# Mutating a minibinder against orange carotenoid-binding protein

The target is orange carotenoid-binding protein from Cyanophyceae.

Target sequence: MVATSNQNLISTPVEAVDTAITQFQQLTTDDQLAALWFIYLQTGKAITPAAPGAARLQLAEGLLNQVKAMSHQEQLQFMRNLVEKVNTPETRAYGVLSANTKLAFWYRLAQWMEDGTVIPMPYGYRMSEKGTQTLAKIEWLEFNQQITILRRIVVDMGVDPLA

Starting minibinder: MSKIAYLFKELEKAMRLYKNGEISAEEYIRLLRELQSEAKEEYEKPGSSFSEEDYDIFDNQIFLFEIQLPN

Co-folded model of the target and the binder:
């Protein structure tokens, strides 16, 4: 019984990435932010900066310093504004970053959420059932697929003033 | 050999040479960027069997290299 129903939950490798991204983008803003945090926890061991100031992160240093200086509530609102594409100076500064710089930016934010420099994941936050299912789907995928998903998600965020 | 198989073979070779210390970090990133450029060209051809996910593997290796390098 269980094995038969599990067949229908497994997509082909190509469709699994596209399906996961589509499902992620249908989540509420806060579920999206929570899912990003949990994906960071799963992938973060494999992505360990060799030294402070990794060259990719220097390209985002100005914006990172601005976010670090915000209060925790302002940081949460900034992250929500990225997801919701609210047009602010900060979401535009993010929007002009290259795809891999945006991804590195989020990995630094997640590192700072661990130590409280950026607002930590709220204790006791409960994702919706749809959010939990989406996260489980992403956690099932291979590491390269997870990085691809994260890159595409973070590229879609913010406001590109030149678009 | 298909173009896709060739590119993955070259990627695996570049990764092995770098891991073993046989090429420098500068040579490695140059090779990754060349391979990514070739993969992008192949992916963009009409009717290509080279998937977007196949292309992303090359971009992922560049990301992983760039985030792990000391300044």
């Amino acid at each position: 019984m269980v094995a038969t129903s599990n067949q229908n939950l497994i997509s082909t490798p190509v469709e699994a990435v596209d399906t996961a991204i589509t499902q992620f983008q249908q989540l509420t803003t806060d579920d999206q932010l929570a899912a990003l945090w949990f994906i960071y926890l799963q992938t973060g061991k494999a992505i360990t900066p060799a030294a402070p100031g990794a060259a990719r992160l220097q390209l985002a240093e100005g914006l990172l310093n601005q976010v670090k200086a915000m209060s925790h509530q302002e940081q949460l609102q900034f992250m929500r504004n990225l997801v919701e594409k609210v047009n602010t100076p900060e979401t535009r500064a993010y929007g002009v970053l290259s795809a891999n710089t945006k991804l590195a930016f989020w990995y630094r934010l997640a590192q700072w959420m661990e130590d409280g420099t950026v607002i930590p994941m709220p204790y006791g936050y409960r994702m919706s059932e749809k959010g939990t299912q989406t996260l489980a789907k992403i956690e099932w995928l291979e590491f390269n697929q997870q990085i691809t998903i994260l890159r595409r998600i973070v590229v879609d965020m913010g406001v590109d003033p030149l678009a | 050999m298909s173009k896709i198989a060739y590119l993955f073979k070259e990627l695996e070779k570049a990764m092995r040479l770098y891991k073993n210390g046989e090429i420098s970090a500068e040579e490695y990133i140059r090779l990754l960027r060349e391979l990514q450029s070739e993969a992008k060209e192949e992916y963009e051809k009409p009717g290509s069997s080279f998937s977007e996910e196949d292309y992303d593997i090359f971009d992922n290796q560049i990301f992983l290299f760039e985030i792990q390098l000391p300044n």

Every structure and binding outcome below is computed rather than measured.

## 1. E53R, D56E and L64F

What happens when the binder's helix 3 takes E53R, D56E and L64F?

Prediction: affinity falls. The mutations reverse a charge, lengthen an acid and enlarge a hydrophobic side chain. Neither sequence docks convincingly, so contacts cannot explain the drop. The starting design remains the template, the best design so far and the basis for the next candidate.

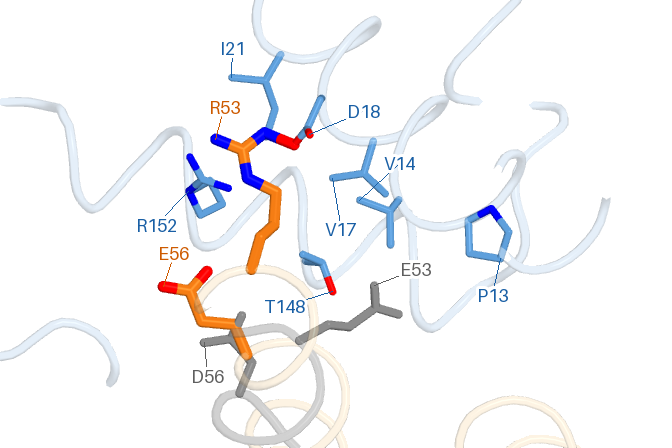
E53R and D56E with target V14, D18, T148 and R152; close-ups show old side chains in gray, new ones in orange and target residues in blue. In every panel, a dashed line is a polar contact in that particular model; only those that persist from model to model count as bonds in the text.

## 2. D56L and I67M

How does the binder respond to D56L in helix 3 and I67M in the tail beyond it?

Prediction: affinity stays about level. Trading an acid for leucine and a branched side chain for a flexible one leaves the binding position uncertain. Neither mutation is kept.

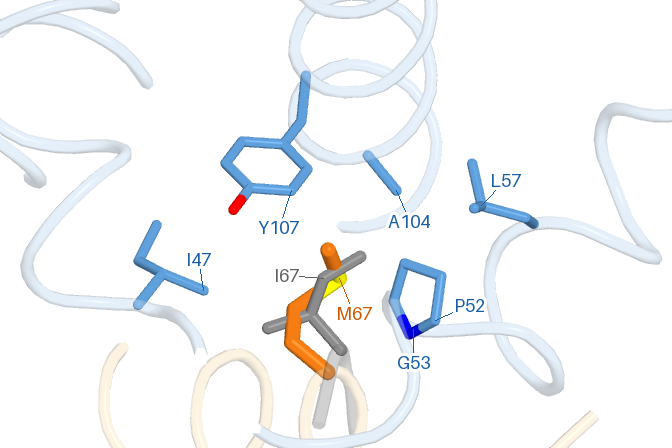
I67M with target I47, P52, A104 and Y107.

## 3. N60S

What does N60S do in helix 3?

Prediction: affinity is essentially unchanged. Serine is shorter than asparagine but still polar, and neither yields a reliable complex. The template stands.

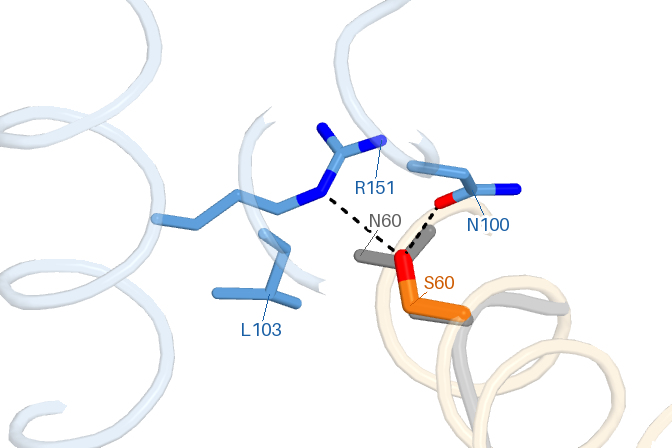
N60S with target N100, L103 and R151, the old binder superposed on the new pose.

## 4. R30K, D59M and Q68N

How do R30K in helix 2, D59M in helix 3 and Q68N in the tail fare together?

Prediction: affinity drops. Removing the acid at 59 is the biggest chemical change, but without a dependable pose, no single mutation can be blamed. All are discarded.

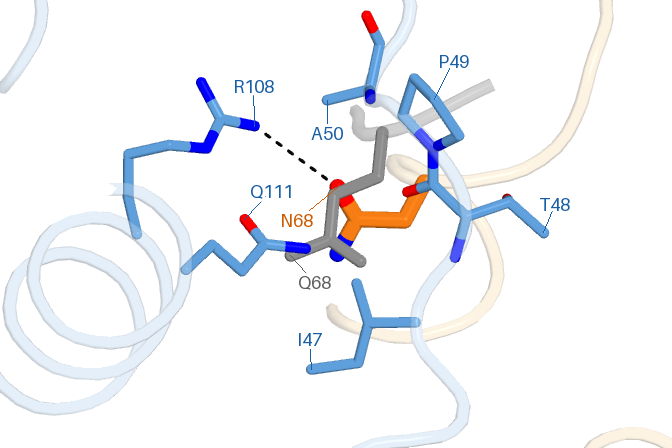
Q68N with target I47, T48, P49 and A50, the old binder superposed on the new pose.

## 5. D59Y

What follows from D59Y alone, in helix 3?

Prediction: affinity falls. A bulky aromatic ring replaces a small acid, and the binder's placement stays too uncertain to show why this hurts. The template keeps D59.

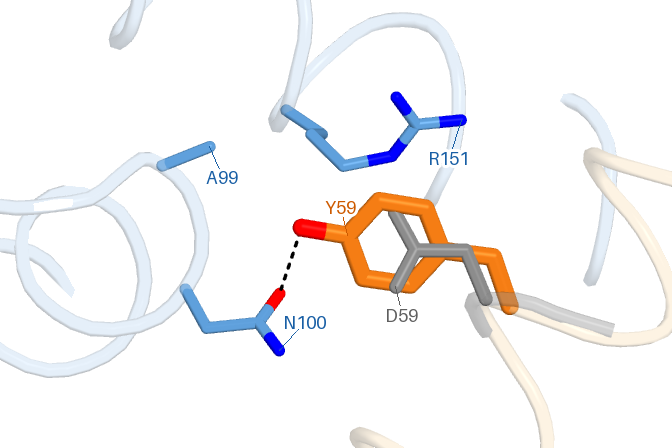
D59Y with target A99, N100 and R151.

## 6. F63L

What is the effect of F63L, further along helix 3?

Prediction: affinity declines. Leucine offers less hydrophobic surface than phenylalanine, which may matter, though neither complex is reliable enough to confirm it. F63 stays.

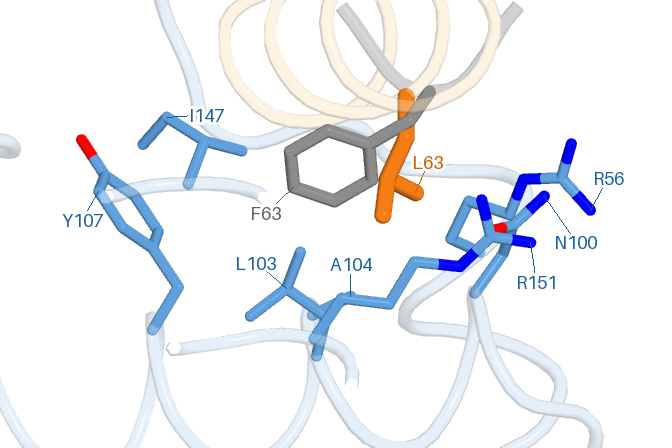
F63L with target N100, L103, A104 and Y107.

## 7. R33F

What happens with R33F in helix 2?

Prediction: affinity rises, and this candidate becomes the template. The binder now docks in a credible position, with helix 3 against the target. F33 itself makes no consistent contact, so the gain looks indirect. Removing a positive charge might ease the approach to a surface bearing the target's R56, R151 and R152.

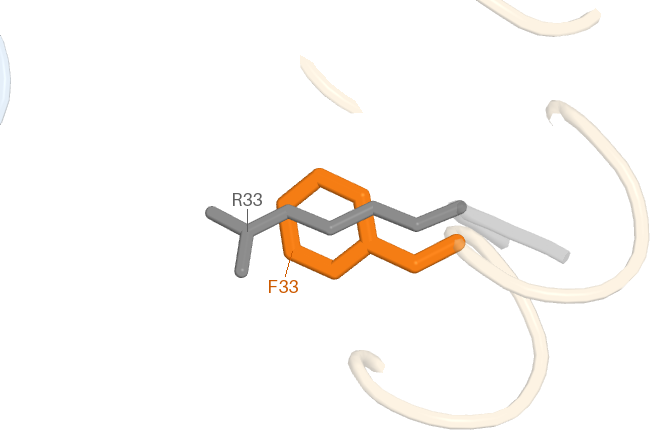
R33F, with no target residue near enough to draw.

## 8. D59M and F63W

How does the new template take D59M and F63W, a turn apart in helix 3?

Prediction: affinity falls sharply, and the template is retained. Its D59 hydrogen-bonds to target N100 and forms a salt bridge with R151, while its F63 rests against N100, L103 and A104. Methionine cannot form that bridge, and tryptophan needs more room. The pose becomes unreliable, but the two effects cannot be separated.

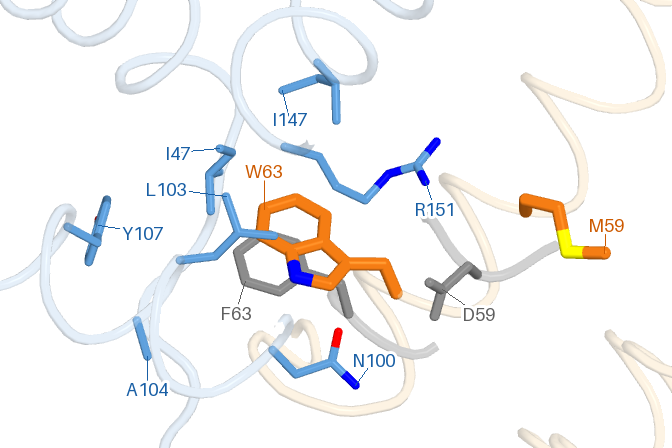
D59M and F63W with target N100, L103, A104 and R151.

## 9. E66N and N71L

What comes of E66N in helix 3 with N71L at the binder's C-terminus?

Prediction: a large fall in affinity. In the template, E66 lies against target R56 and pairs with its charge, while N71 touches target Q58. The candidate has no dependable placement. Losing the acid's charge and reach is a plausible cause, though N71L may contribute. Neither is kept.

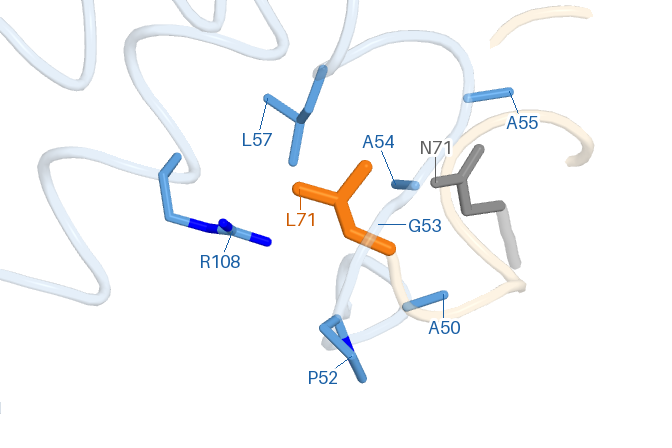
N71L with target P52, G53, A54 and A55, the candidate superposed on the template's pose.

## 10. E53D, N60Y and L64E

What do E53D, N60Y and L64E do along helix 3?

Prediction: affinity drops steeply, and the candidate is set aside. The template's E53 hydrogen-bonds to target Q145. Its N60 bonds to N144, T148 and R151, and its L64 nestles against I47, F143 and I147. Tyrosine probably cannot reproduce the compact amide's network, and glutamate would put a charge on a hydrophobic patch. Either could explain why the docking becomes uncertain, as might the shorter reach of D53.

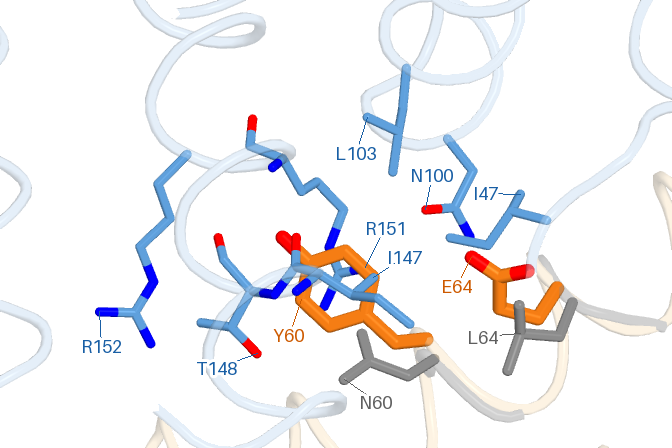
N60Y and L64E with target I47, I147, T148 and R151, the candidate superposed on the template's pose.

## 11. E38I and Q61M

What about E38I in helix 2 with Q61M in helix 3?

Prediction: affinity falls a long way. The template's E38 has no lasting contact, and its Q61 only grazes target N144. Making both hydrophobic costs the binder its defined pose, which these sparse contacts do not explain. The template is unchanged.

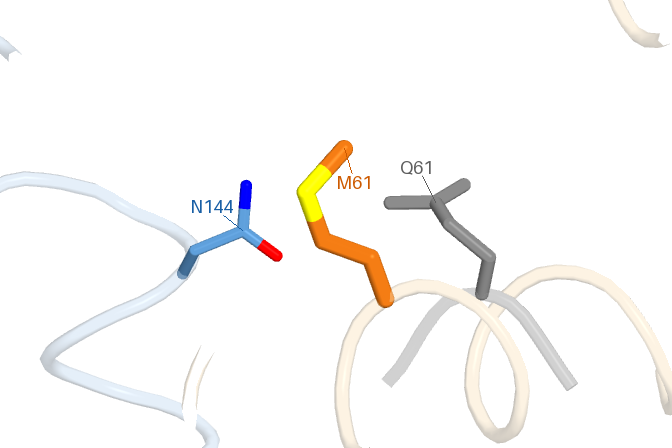
Q61M with target N144, the candidate superposed on the template's pose.

## 12. Q36E, F63W and E66D

How does Q36E in helix 2 combine with F63W and E66D in helix 3?

Prediction: affinity falls heavily, so none is carried forward. The template's Q36 makes no regular contact, F63 sits against target N100, L103 and A104, and E66 pairs with R56. Aspartate keeps the charge but shortens the reach, which may matter. With no trustworthy pose, the cause stays open.

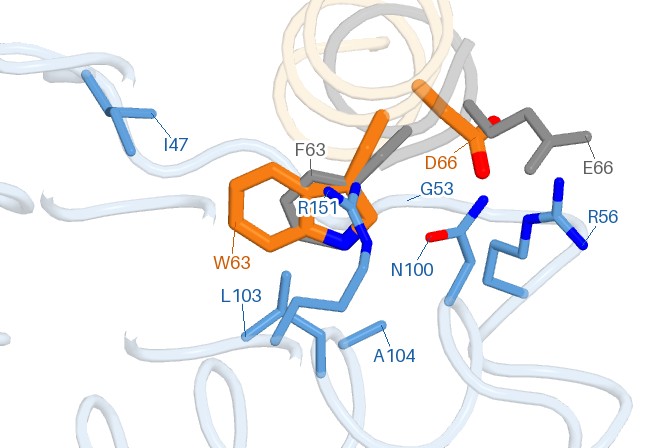
F63W and E66D with target R56, N100, L103 and A104.

## 13. E53L and F63W

What results from E53L and F63W, both in helix 3?

Prediction: affinity rises, giving a new template. Binder position 53 trades its hydrogen bond to target Q145 for hydrophobic contact with V14 and V17. W63 keeps the old ring's neighbors, reaches target Y107 and hydrogen-bonds to the backbone of N100, which phenylalanine's ring cannot do.

The pose shifts: binder I67 meets target R56, while binder D56 loses its salt bridge to R151, and E52 and D59 loosen against R152 and R151 respectively. Both new side chains seem suited to their surroundings, but neither earns sole credit. F63W also appeared in two losing candidates, so its partners appear to matter.

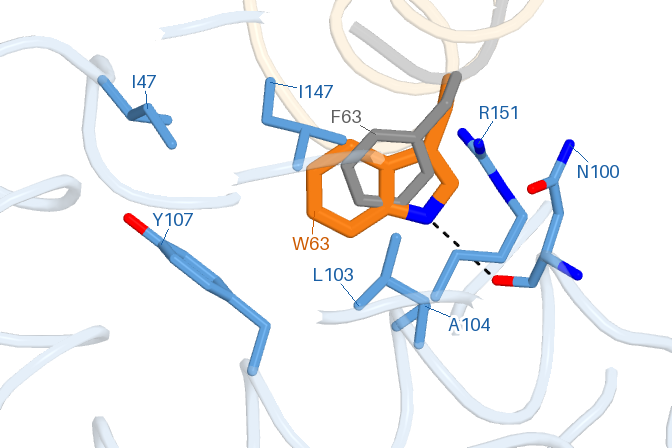
F63W with target N100, L103, A104 and Y107.

## 14. F50I

What does F50I do in the loop between helices 2 and 3?

Prediction: affinity falls, and F50 is retained. Neither side chain holds onto the target, yet the binder moves. Its I29, F33 and E52 gain contact with target A55, R56 and V14 respectively, while L53 leaves V14 and V17, and I67 leaves R56. The ring may help by supporting the binder's own shape.

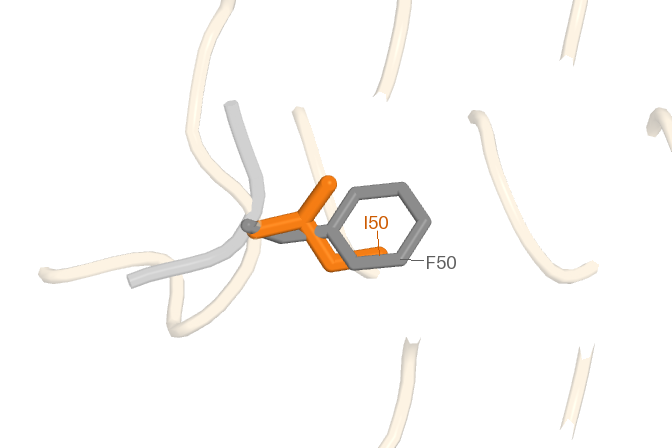
F50I, the old binder superposed on the new pose, with no target residue within drawing range.

## 15. A25Y

How does A25Y fare in helix 2?

Prediction: affinity drops sharply. The template's A25 has no persistent target contact, so no lost interaction there explains why the pose becomes uncertain. Tyrosine's bulk may disturb the binder's fold or its approach to the target. Alanine stays.

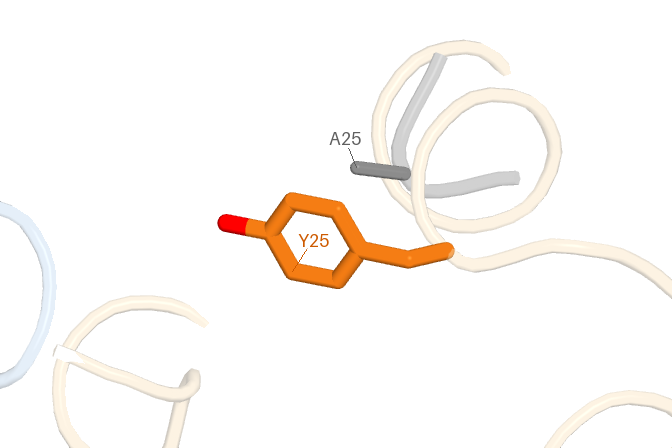
A25Y, with no target residue close enough to show.

## 16. K9R, I29V and D59M

What happens with K9R in helix 1, I29V in helix 2 and D59M in helix 3?

Prediction: affinity declines, and the template holds. Its K9 and I29 do not consistently touch the target, whereas D59 bonds to target N100 and R151. The candidate lacks a reliable pose. Losing that salt bridge with nothing to compensate may be responsible, though the other mutations could act indirectly.

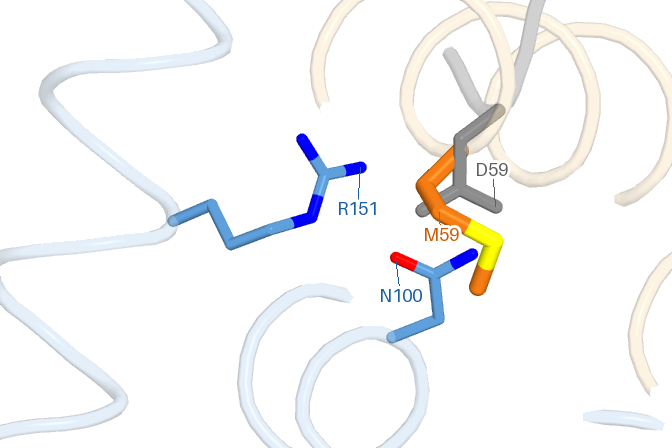
D59M with target N100 and R151.

## 17. A25Y, K40E and E66D

What if A25Y and K40E in helix 2 accompany E66D in helix 3?

Prediction: a steep fall in affinity, with no change of template. Of the original residues, only E66 engages the target, pairing with R56. The candidate no longer docks convincingly. A25Y did similar damage alone, so this says little about the charge reversal at 40 or the shorter acid at 66.

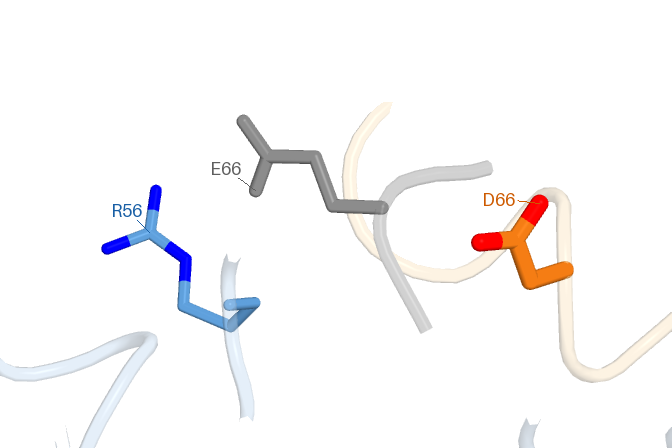
E66D with target R56, the candidate superposed on the template's pose.

## 18. Q36E, E52Q and D59M

How does the binder respond to Q36E in helix 2 with E52Q and D59M in helix 3?

Prediction: affinity rises greatly, and the candidate becomes the template, in a different pose. Where Q36 had no stable partner, E36 forms a salt bridge with target R56 and a hydrogen bond with S98. Q52 gives up the salt bridge to target R152 but still lies against it, and hydrogen-bonds to D18, an acid that glutamate would tend to repel. M59 rests along target R151 without pairing charges, and bonds to N100 through its own backbone.

Q36E and D59M each appeared in losing candidates, so the gain probably depends on this combination and its new pose.

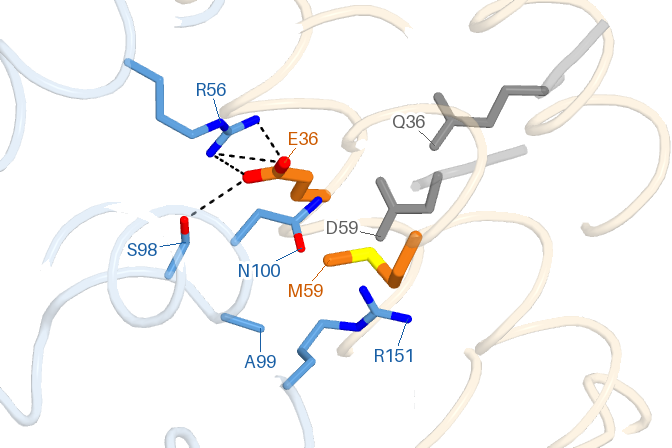
Q36E and D59M with target R56, S98, N100 and R151.

## 19. A25Y, I57N and E66D

What do A25Y in helix 2 and I57N and E66D in helix 3 do to this template?

Prediction: affinity falls sharply, and all three are dropped. Binder A25 fits against target A51, whereas Y25 only brushes A54 and A55. Position 57 has no regular contact either way. D66 keeps the salt bridge to target R56 but loses glutamate's packing on P52 and G53 and its backbone hydrogen bonds to A50 and G53. The tail loosens too, with Q68 leaving target A50 and L69 leaving F143. Preserving the charge seems insufficient, though the blame cannot be divided among the mutations.

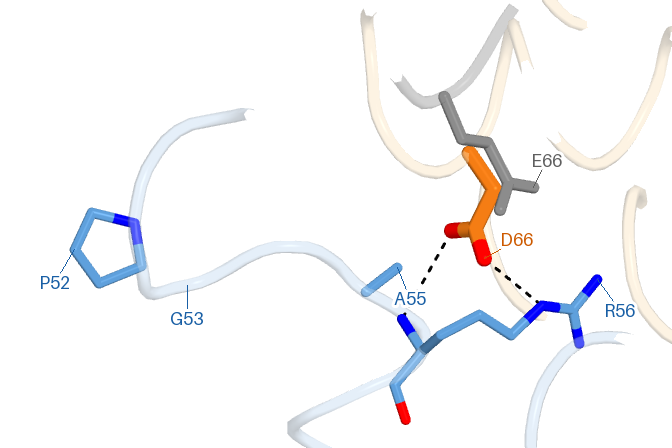
E66D with target P52, G53, A55 and R56.

## The best design and what the target favors

Candidate 18 is the best overall, carrying R33F, Q36E, E52Q, L53 from E53L, D59M and F63W. Its modelled interface is reliable, and its predicted affinity is far above that of the starting design.

Final sequence: MSKIAYLFKELEKAMRLYKNGEISAEEYIRLLFELESEAKEEYEKPGSSFSQLDYDIFMNQIWLFEIQLPN

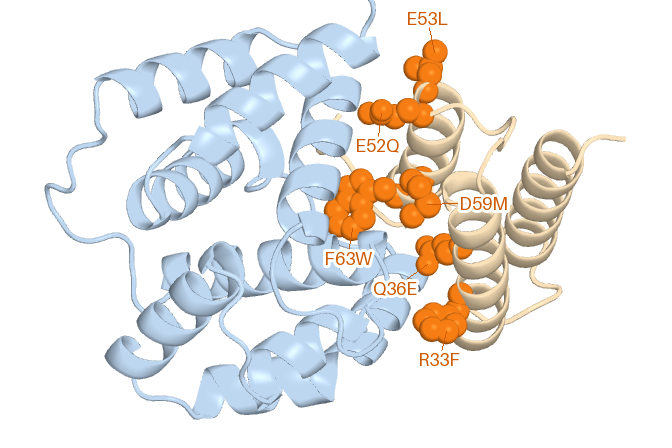
The final complex, with the target pale blue, the binder pale orange and side chains that differ from the start as orange spheres.

The predictions favor a binder whose helix 3 carries the interface. They favor a large aromatic at 63 against target N100, L103, A104 and I147, with hydrophobic residues at 53 on V14 and at 64 on F143. Between them, the small amide of N60 bonds to target N144, T148 and R151. Binder D56 pairs with target R152, while Q52 and M59 suit D18 and R151 when accompanied by E36.

Around target R56, the models favor glutamates at binder positions 36 and 66. Nearby, binder Y18, Y28 and F65 cover target P52, I29 meets A55, R56 and L59, and a small residue at 25 fits against A51. The tail follows the target's loop, with I67 and L69 on I47 and Q68 bonded backbone to backbone with T48. Phenylalanines at 33 and 50 are preferred despite making no consistent contact.

The predictions argue most directly against tyrosine at 25, arginine at 33 and isoleucine at 50, and, in the starting design, against tyrosine at 59 and leucine at 63. Shortening E66, enlarging N60 and charging L64 also look unfavorable, although each was tried only alongside other mutations.